# Fitting a nanobody to a 4'-phosphopantetheinyl transferase

A methionine near the target's N-terminus sits in the middle of this binding site, surrounded by three phenylalanines and a valine from the starting nanobody. The target is a 4'-phosphopantetheinyl transferase superfamily protein from Muribaculaceae, possibly just one domain of it. Every structure and binding outcome described here is computed, not measured.

Target sequence: MMNNVMIYRSELPEAGRSARREAERAAVARLVTKVFGPDATIAHRDDGSPYMEGRDDVYVSVSHCADECVLAVSRRPVGIDIETARQQLTRIAGKFLTPAEAARGPHGLDALLHYWTAKEAVFKCGRMPGLVISEIELSADLTRAYARGRTFTVEYHIPSPGILMAVASSDENYRNRQKGLEG

Starting nanobody: QVQLQESGGGSVQAGGSLKLSCAASGRTSGIKIMGWFRQAPGQDREFVATINRDGDTFYADSVKGRFTISRDNAKNTGYLQMNSLKPEDTAVYYCAATRRNYVVFDSDDLYWGQGTQVTVSS

This is the structural model for those sequences.
Amino acid sequence: MMNNVMIYRSELPEAGRSARREAERAAVARLVTKVFGPDATIAHRDDGSPYMEGRDDVYVSVSHCADECVLAVSRRPVGIDIETARQQLTRIAGKFLTPAEAARGPHGLDALLHYWTAKEAVFKCGRMPGLVISEIELSADLTRAYARGRTFTVEYHIPSPGILMAVASSDENYRNRQKGLEG
Amino acid sequence: QVQLQESGGGSVQAGGSLKLSCAASGRTSGIKIMGWFRQAPGQDREFVATINRDGDTFYADSVKGRFTISRDNAKNTGYLQMNSLKPEDTAVYYCAATRRNYVVFDSDDLYWGQGTQVTVSS
Repeated sequence: MMNNVMIYRSELPEAGRSARREAERAAVARLVTKVFGPDATIAHRDDGSPYMEGRDDVYVSVSHCADECVLAVSRRPVGIDIETARQQLTRIAGKFLTPAEAARGPHGLDALLHYWTAKEAVFKCGRMPGLVISEIELSADLTRAYARGRTFTVEYHIPSPGILMAVASSDENYRNRQKGLEG
Repeated sequence: QVQLQESGGGSVQAGGSLKLSCAASGRTSGIKIMGWFRQAPGQDREFVATINRDGDTFYADSVKGRFTISRDNAKNTGYLQMNSLKPEDTAVYYCAATRRNYVVFDSDDLYWGQGTQVTVSS
């Protein structure tokens, strides 16, 4: 079943390292207020993932990089990630690529950016305890992802020059699994 | 390449109902999500509701329970049934569509209609 996702964007002004987290939280709070009204509150689970407090009818995912913050909202599980290309990706590729993905190589920086951004979005969407990013495997065309027997659809957007956005949705009926997760 | 035309707007007293339609023409086979947005005078455009080809819906909290979005895929037409209307629902209502499985608010990936006025009097 295809997901129905709303994505909101906001500018994130440049800030010093000590003020960066506060600026990010403020930008997220502004987006939440714009979407859900002034009384809405975003909270975080023990694993750090965001949720709308007092709500079980909506899923959210948040990402920020450079000068942008994004909020994804859906009635179904969703993950979003935005990234800029960084040379560090070439040095850490062995930590996030599967053997099958590495064998498709060699990979340039843009390909590595797609793998990294997609896997971050899938990780957020799936919320599987103990999952390591290298366990997530993408299809050769980068539009599907697999982890621990689950499948995901990944879509890409370039919201601004130099920023890649990935949006991940689960291909499974997530509602039935949430009811079984008590305990 | 996709043209959207809204209809069904008008004036109604508070508590009344209206049904908006959005007819899509042109290269419509790739449309994945249709939606409605609205803009009151002096305010930013705001999200109202979306629906995908599978009929999965998402609503703004301000309209949930009062508005129902639907679509007829064979007719390439979306609908917004608006019940229990309030004066604060007064706005120009815009239909939007995208070929993606997500809507990025204020994105160039959206096709927009011209808008239809809805006025709700006390």

Numbering runs sequentially along each chain, with no antibody scheme applied.

The methionine is the target's Met6. The nanobody's CDR3 loop pairs with its strand through backbone hydrogen bonds to Val5 and Ile7, and also reaches the target's Glu155 and His157. CDR2 meets the target's N-terminal loop and Arg75. Each trial makes one or two replacements in the nanobody and is compared with the best design so far.

## Trial 1: Asp54Leu and Val103Leu

Together, Asp54Leu in CDR2 and Val103Leu in CDR3 are predicted to weaken binding greatly. Asp54 had hydrogen-bonded to the backbone of the target's Met2, while Val103 paired with Val5 and Ile7 and rested against Met6. The variant has no reliable placement. Leucine cannot make a side-chain hydrogen bond at 54 and may crowd position 103, but the two effects cannot be separated.

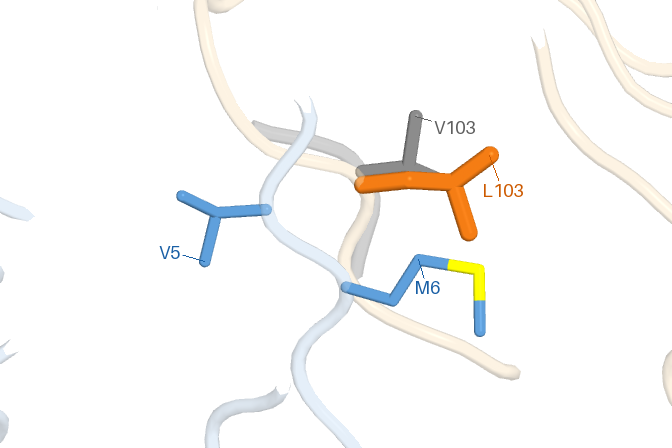
Val103Leu beside the target's Val5 and Met6, with the old side chain gray, the new one orange and target residues blue. Throughout, dashed lines are the polar contacts of just the one model drawn; a bond that most other predictions lack is treated as absent in the text.

## Trial 2: Asn101Tyr

With Asn101Tyr in CDR3, the modelled interaction gets much weaker. Tyrosine still lies against the target's Met2 and Glu155, but lacks asparagine's hydrogen bond to Glu155. The nanobody's Asn52 and Asp54 also lose their bonds to the Met2 backbone, suggesting that the large ring disturbs the target's N-terminal loop.

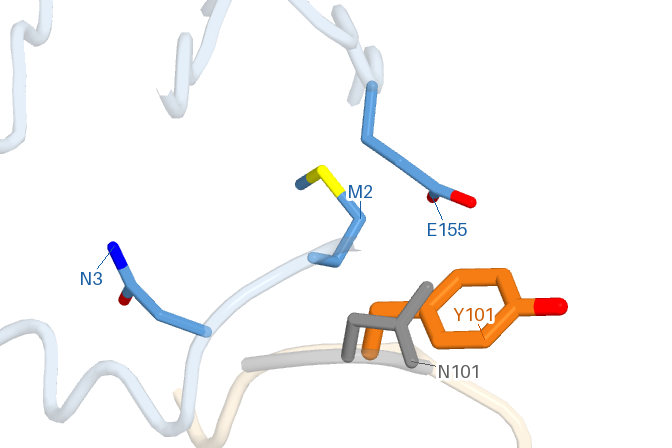
Asn101Tyr with the target's Met2, Asn3 and Glu155.

## Trial 3: Asn101Asp

Asn101Asp brings a large predicted loss, leaving no dependable model of the complex. Aspartate is almost the same shape as asparagine, but trades a hydrogen-bond donor for a negative charge. That is probably a poor match for the target's acidic Glu155.

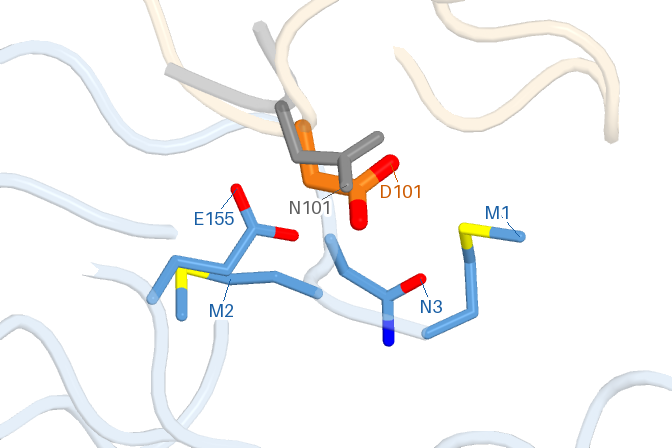
Asn101Asp near the target's Met1, Met2, Asn3 and Glu155.

## Trial 4: Val104Arg

Val104Arg in CDR3 is predicted to destabilize the complex severely. Valine had nestled against the target's Ile7 and Arg9, and the variant's position is too uncertain to read new contacts. A long, positive side chain may be unwelcome beside Arg9, and valine's preference for strand geometry is lost as well.

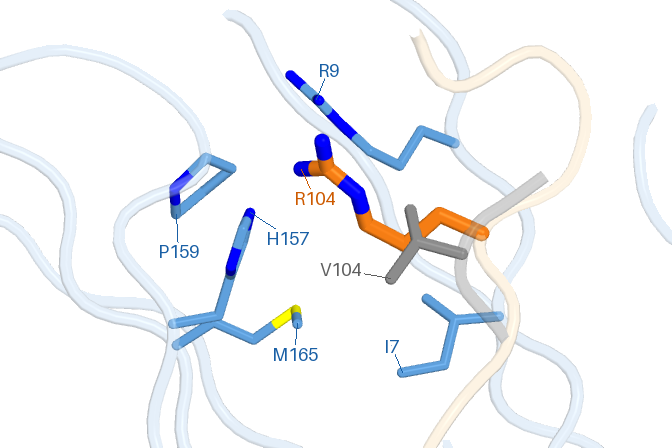
Val104Arg among the target's Ile7, Arg9, His157, Pro159 and Met165.

## Trial 5: Thr57Pro and Val104Arg

Pairing Thr57Pro in CDR2 with Val104Arg also makes the modelled interaction far weaker, with no trustworthy binding arrangement. Thr57 had a backbone hydrogen bond to the target's Arg75, and proline restricts backbone shape. Since Val104Arg alone gives a large predicted loss, this says little about the proline.

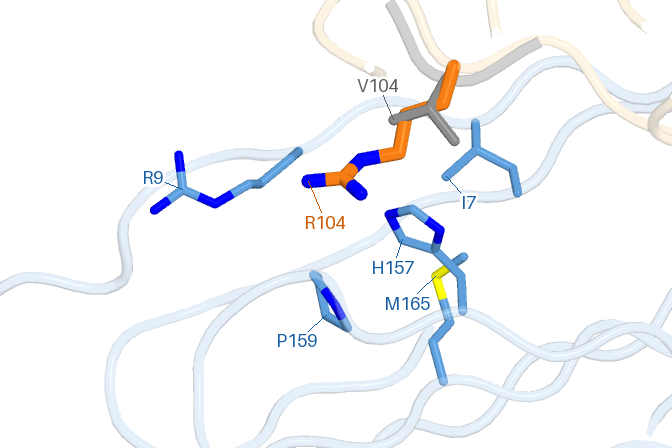
Val104Arg from the paired variant, with the target's Ile7, Arg9, His157, Pro159 and Met165.

## Trial 6: Arg100Tyr and Phe105Glu

The CDR3 replacements Arg100Tyr and Phe105Glu are together predicted to strengthen binding. Position 100 exchanges a hydrogen bond to the target's Tyr156 backbone for packing against Glu155. Glu105 keeps phenylalanine's backbone pairing with Ile7 and its contact with Tyr8, and forms a salt bridge with Lys34, which the ring had only leaned on.

Elsewhere, the nanobody's Lys32, Ile33 and Asn52 gain contacts with the target's Met2, Asn4 and Asn3 respectively, while Asp56 stops packing against Asn4. The new charge pair is a plausible contributor, but neither replacement is tested alone. Both carry forward in the best design so far.

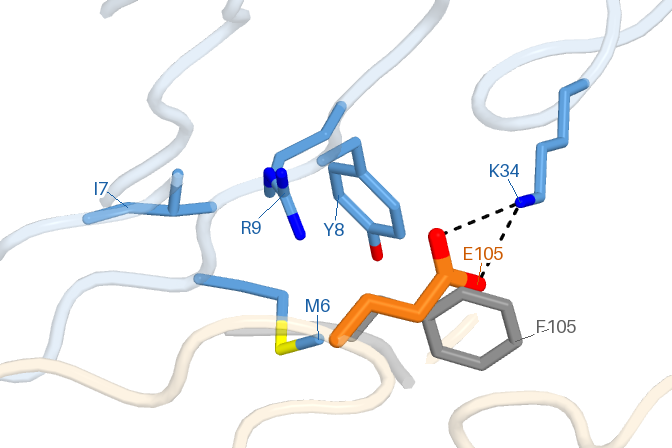
Phe105Glu with the target's Met6, Ile7, Tyr8, Arg9 and Lys34.

## Trial 7: Thr57Val

Thr57Val leaves predicted binding about the same. Threonine now makes both backbone and side-chain hydrogen bonds to the target's Arg75, whereas the similarly shaped valine only grazes Arg75 and Asn4. Those bonds seem to add little on balance. Thr57 stays.

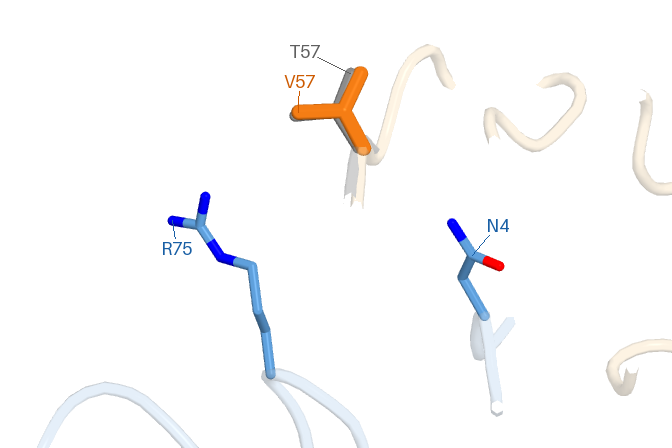
Thr57Val beside the target's Asn4 and Arg75.

## Trial 8: Asn101Gly

Asn101Gly produces a large predicted loss. Glycine keeps a backbone hydrogen bond to the target's Glu155, but gives up the side-chain bond, the packing on Met2 and Glu155, and backbone pairing with Val5. The nanobody's Lys32 moves from Met2 to a salt bridge with Glu155, and Tyr100 loses its contact there. Asparagine probably helps organize this whole corner.

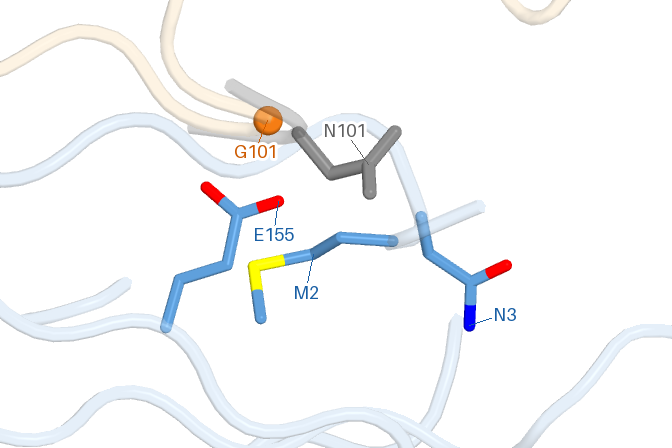
Asn101Gly with the target's Met2, Asn3 and Glu155.

## Trial 9: Ile33Ala and Phe58Gln

Combining Ile33Ala in CDR1 with Phe58Gln in CDR2 is predicted to weaken binding sharply. Ile33 had touched the target's Asn4, and Phe58 had covered Met6, Val73 and Arg75. No convincing docked structure emerges. Both replacements remove nonpolar surface, and either could be responsible.

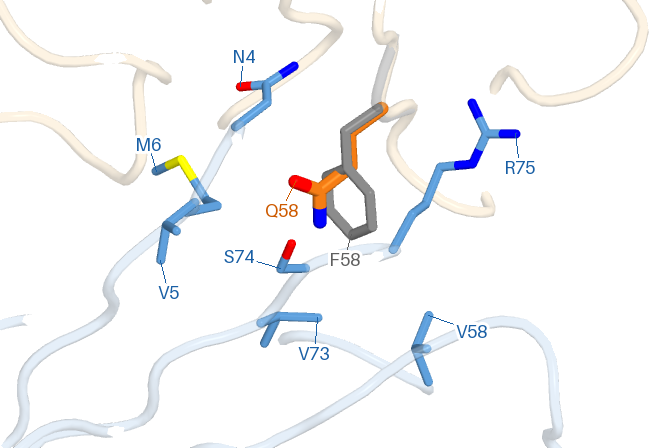
Phe58Gln, overlaid on the earlier design's pose, with the target's Asn4, Val5, Met6, Val58, Val73, Ser74 and Arg75.

## Trial 10: Phe58Tyr

The modelled interaction is essentially unchanged by Phe58Tyr. Tyrosine covers the same target residues, Met6, Val73 and Arg75, and its hydroxyl adds no hydrogen bond to the target. The replacement is not kept.

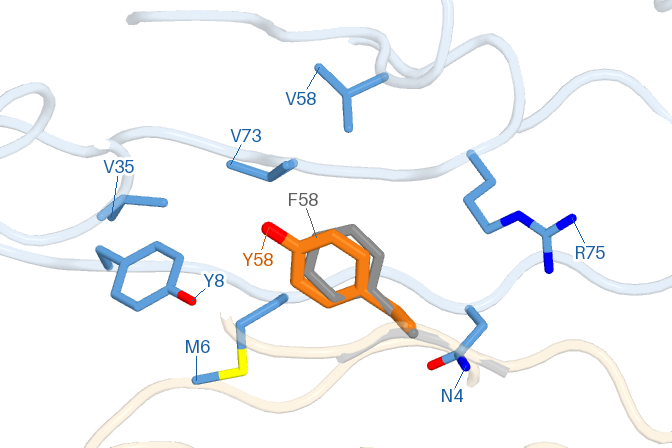
Phe58Tyr among the target's Asn4, Met6, Tyr8, Val35, Val58, Val73 and Arg75.

## Trial 11: Phe58Leu

With Phe58Leu, the modelled interaction gets stronger. Leucine preserves the packing on the target's Met6 and Val73, and touches Ser74 in place of Arg75. A smaller, branched hydrophobe may fit this patch more comfortably than either flat ring. Leu58 joins Tyr100 and Glu105 in the best design so far.

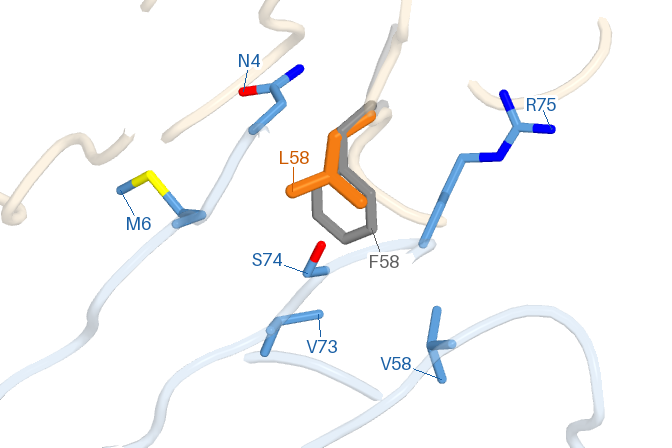
Phe58Leu with the target's Asn4, Met6, Val58, Val73, Ser74 and Arg75.

## Trial 12: Val103Glu

Val103Glu is predicted to destabilize the complex greatly, and the variant cannot be placed with confidence. Valine had paired with the target's Val5 and Ile7 while touching Met6. Glutamate would bring a charge against that nonpolar methionine and is less suited to a strand, which may explain the loss.

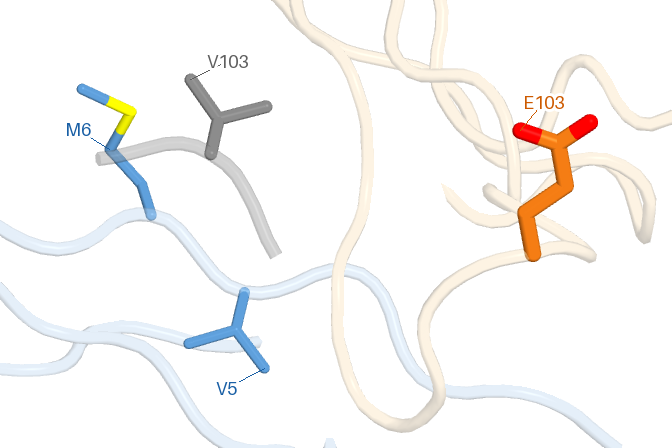
Val103Glu, overlaid on the earlier design's pose, beside the target's Val5 and Met6.

## Trial 13: Tyr102Glu and Asp109Arg

Two CDR3 replacements, Tyr102Glu and Asp109Arg, give a large predicted loss. Tyr102 had spread across the target's Val5, Ile7, Glu155, His157 and Val167 and hydrogen-bonded to the Tyr156 backbone. Asp109 had bonded to His157. Neither new residue keeps a steady contact, and the nanobody shifts, shedding contacts at Thr57, Leu58 and Asn101. Losing the broadly packed ring is a likely cause, though the charge reversal could matter too.

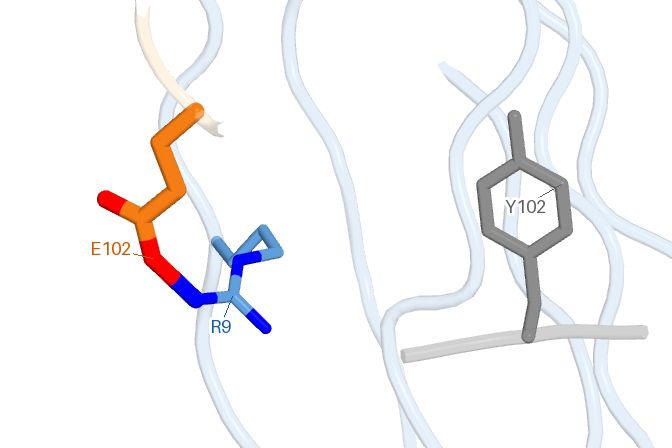
Tyr102Glu and the target's Arg9, with the old binder overlaid on the new pose.

## Trial 14: Asn101Asp

Tried on the updated design, Asn101Asp is again predicted to weaken binding, though less drastically. Aspartate retains the backbone bonds to the target's Val5 and Glu155, packs on Met2 and Glu155, and also touches Asn3. However, the side-chain hydrogen bond to Glu155 gives way to two neighboring negative charges. A new salt bridge from the nanobody's Lys32 to Glu155 apparently does not make up for it.

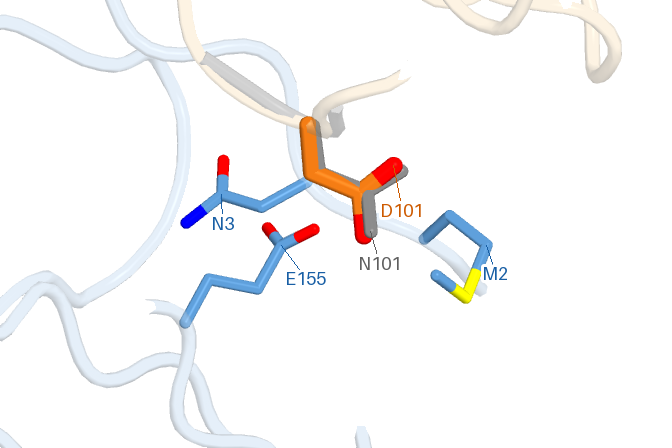
Asn101Asp beside the target's Met2, Asn3 and Glu155.

## Trial 15: Ile33Ser and Asn52Leu

The modelled interaction becomes far weaker with Ile33Ser in CDR1 and Asn52Leu in CDR2, and no reliable complex is obtained. Both original residues had packed against the target's Asn4, and Asn52 also hydrogen-bonded to the backbones of Met2 and Asn3. Leucine cannot supply such side-chain bonds and serine offers less packing surface, but their shares of the loss are unknown.

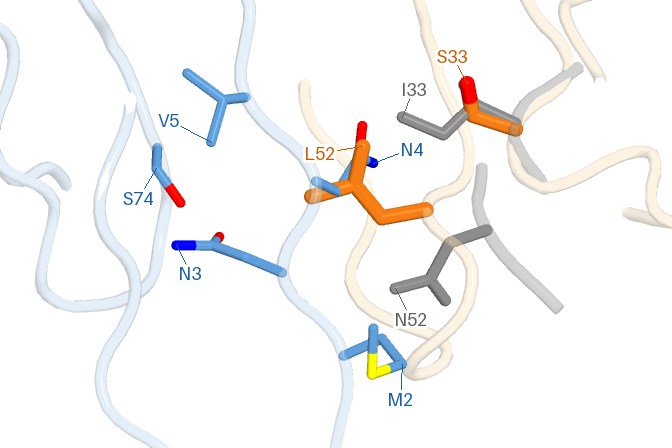
Asn52Leu and Ile33Ser, overlaid on the earlier design's pose, with the target's Met2, Asn3, Asn4, Val5 and Ser74.

## Trial 16: Asp54Glu

Asp54Glu makes no appreciable difference to predicted binding. The longer acid keeps the hydrogen bond to the target's Met2 backbone and adds contact with Met1. The chain end may be flexible enough to accommodate either length. Asp54 remains.

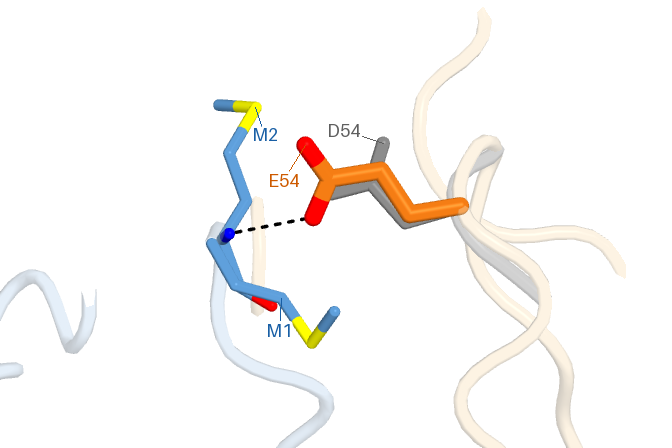
Asp54Glu next to the target's Met1 and Met2.

## Trial 17: Lys32Asp

Lys32Asp in CDR1 is predicted to destabilize the complex. Lysine had only brushed the target's Glu155. Aspartate rests against Met2 instead, and the nanobody's Asn101 loses its hydrogen bond to Glu155. Reversing the charge near that glutamate may unsettle the neighboring bond, so even a marginal contact can matter.

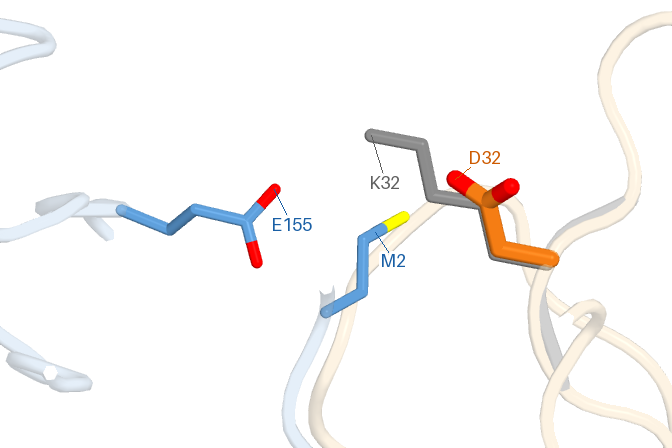
Lys32Asp with the target's Met2 and Glu155.

## Trial 18: Asp56Tyr

Asp56Tyr in CDR2 results in a predicted loss. Tyrosine keeps the backbone hydrogen bond to the target's Asn4 and gains packing on Met2, but cannot form aspartate's salt bridge with Arg75. The nanobody's Asn52, Asn101 and Glu105 also lose packing on Asn4, Met2 and Met6 respectively. An acid seems to suit this basic spot better than a bulky ring.

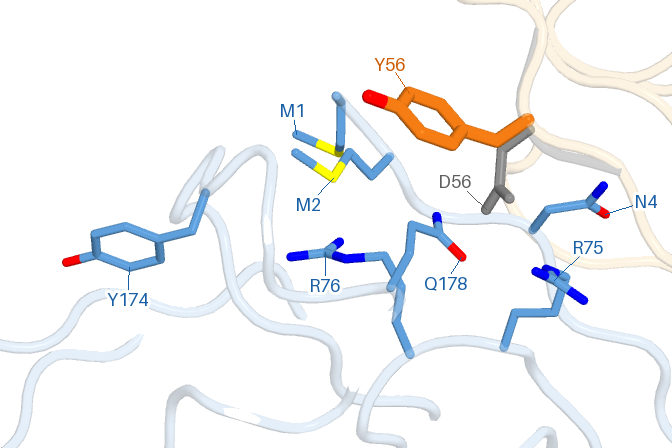
Asp56Tyr among the target's Met1, Met2, Asn4, Arg75, Arg76, Tyr174 and Gln178.

## The resulting design

The overall best design comes from trial 11 and carries Phe58Leu, Arg100Tyr and Phe105Glu. Its interface is modelled with confidence, and it is predicted to bind far more strongly than the starting nanobody.

Final sequence: QVQLQESGGGSVQAGGSLKLSCAASGRTSGIKIMGWFRQAPGQDREFVATINRDGDTLYADSVKGRFTISRDNAKNTGYLQMNSLKPEDTAVYYCAATRYNYVVEDSDDLYWGQGTQVTVSS

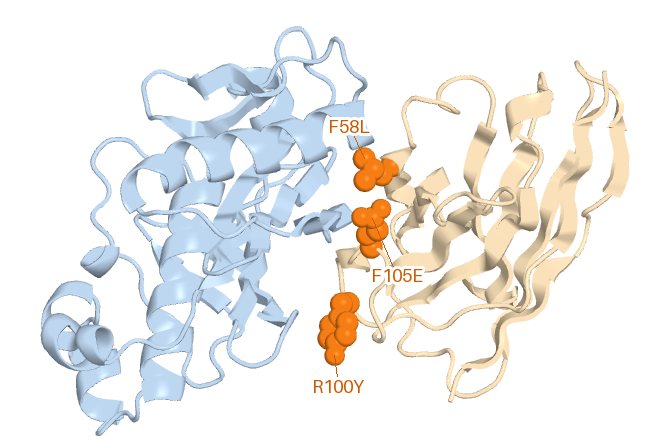
The final complex, with the target pale blue, the nanobody pale orange and side chains that differ from the start as orange spheres.

## What this target wants from a binder

The predictions favor a CDR3 that pairs with the target's Val5 to Ile7 strand, with compact valines at binder positions 103 and 104. Glutamate at 103 and arginine at 104 each bring large predicted losses. Position 101 does best with asparagine, a small, neutral donor to the target's Glu155, and poorly with tyrosine, glycine or aspartate. Tyr100 and Glu105 are favored as a pair, with the acid facing the target's Lys34.

Around the target's Met6, the models favor nonpolar packing from the nanobody's Phe37, Phe47 and position 58, where leucine outperforms the aromatic rings. Nearby, they favor aspartate at 56 opposite the target's Arg75. Binder position 54 accepts either acid, and 57 accepts threonine or valine.

The nanobody's Ile33, Asn52, Tyr102 and Asp109 look worth preserving, although they are only replaced in pairs. Above all, the predictions argue against placing acids near the target's Glu155, as at binder positions 32 and 101, or crowding its N-terminal loop with bulky rings at 56 and 101.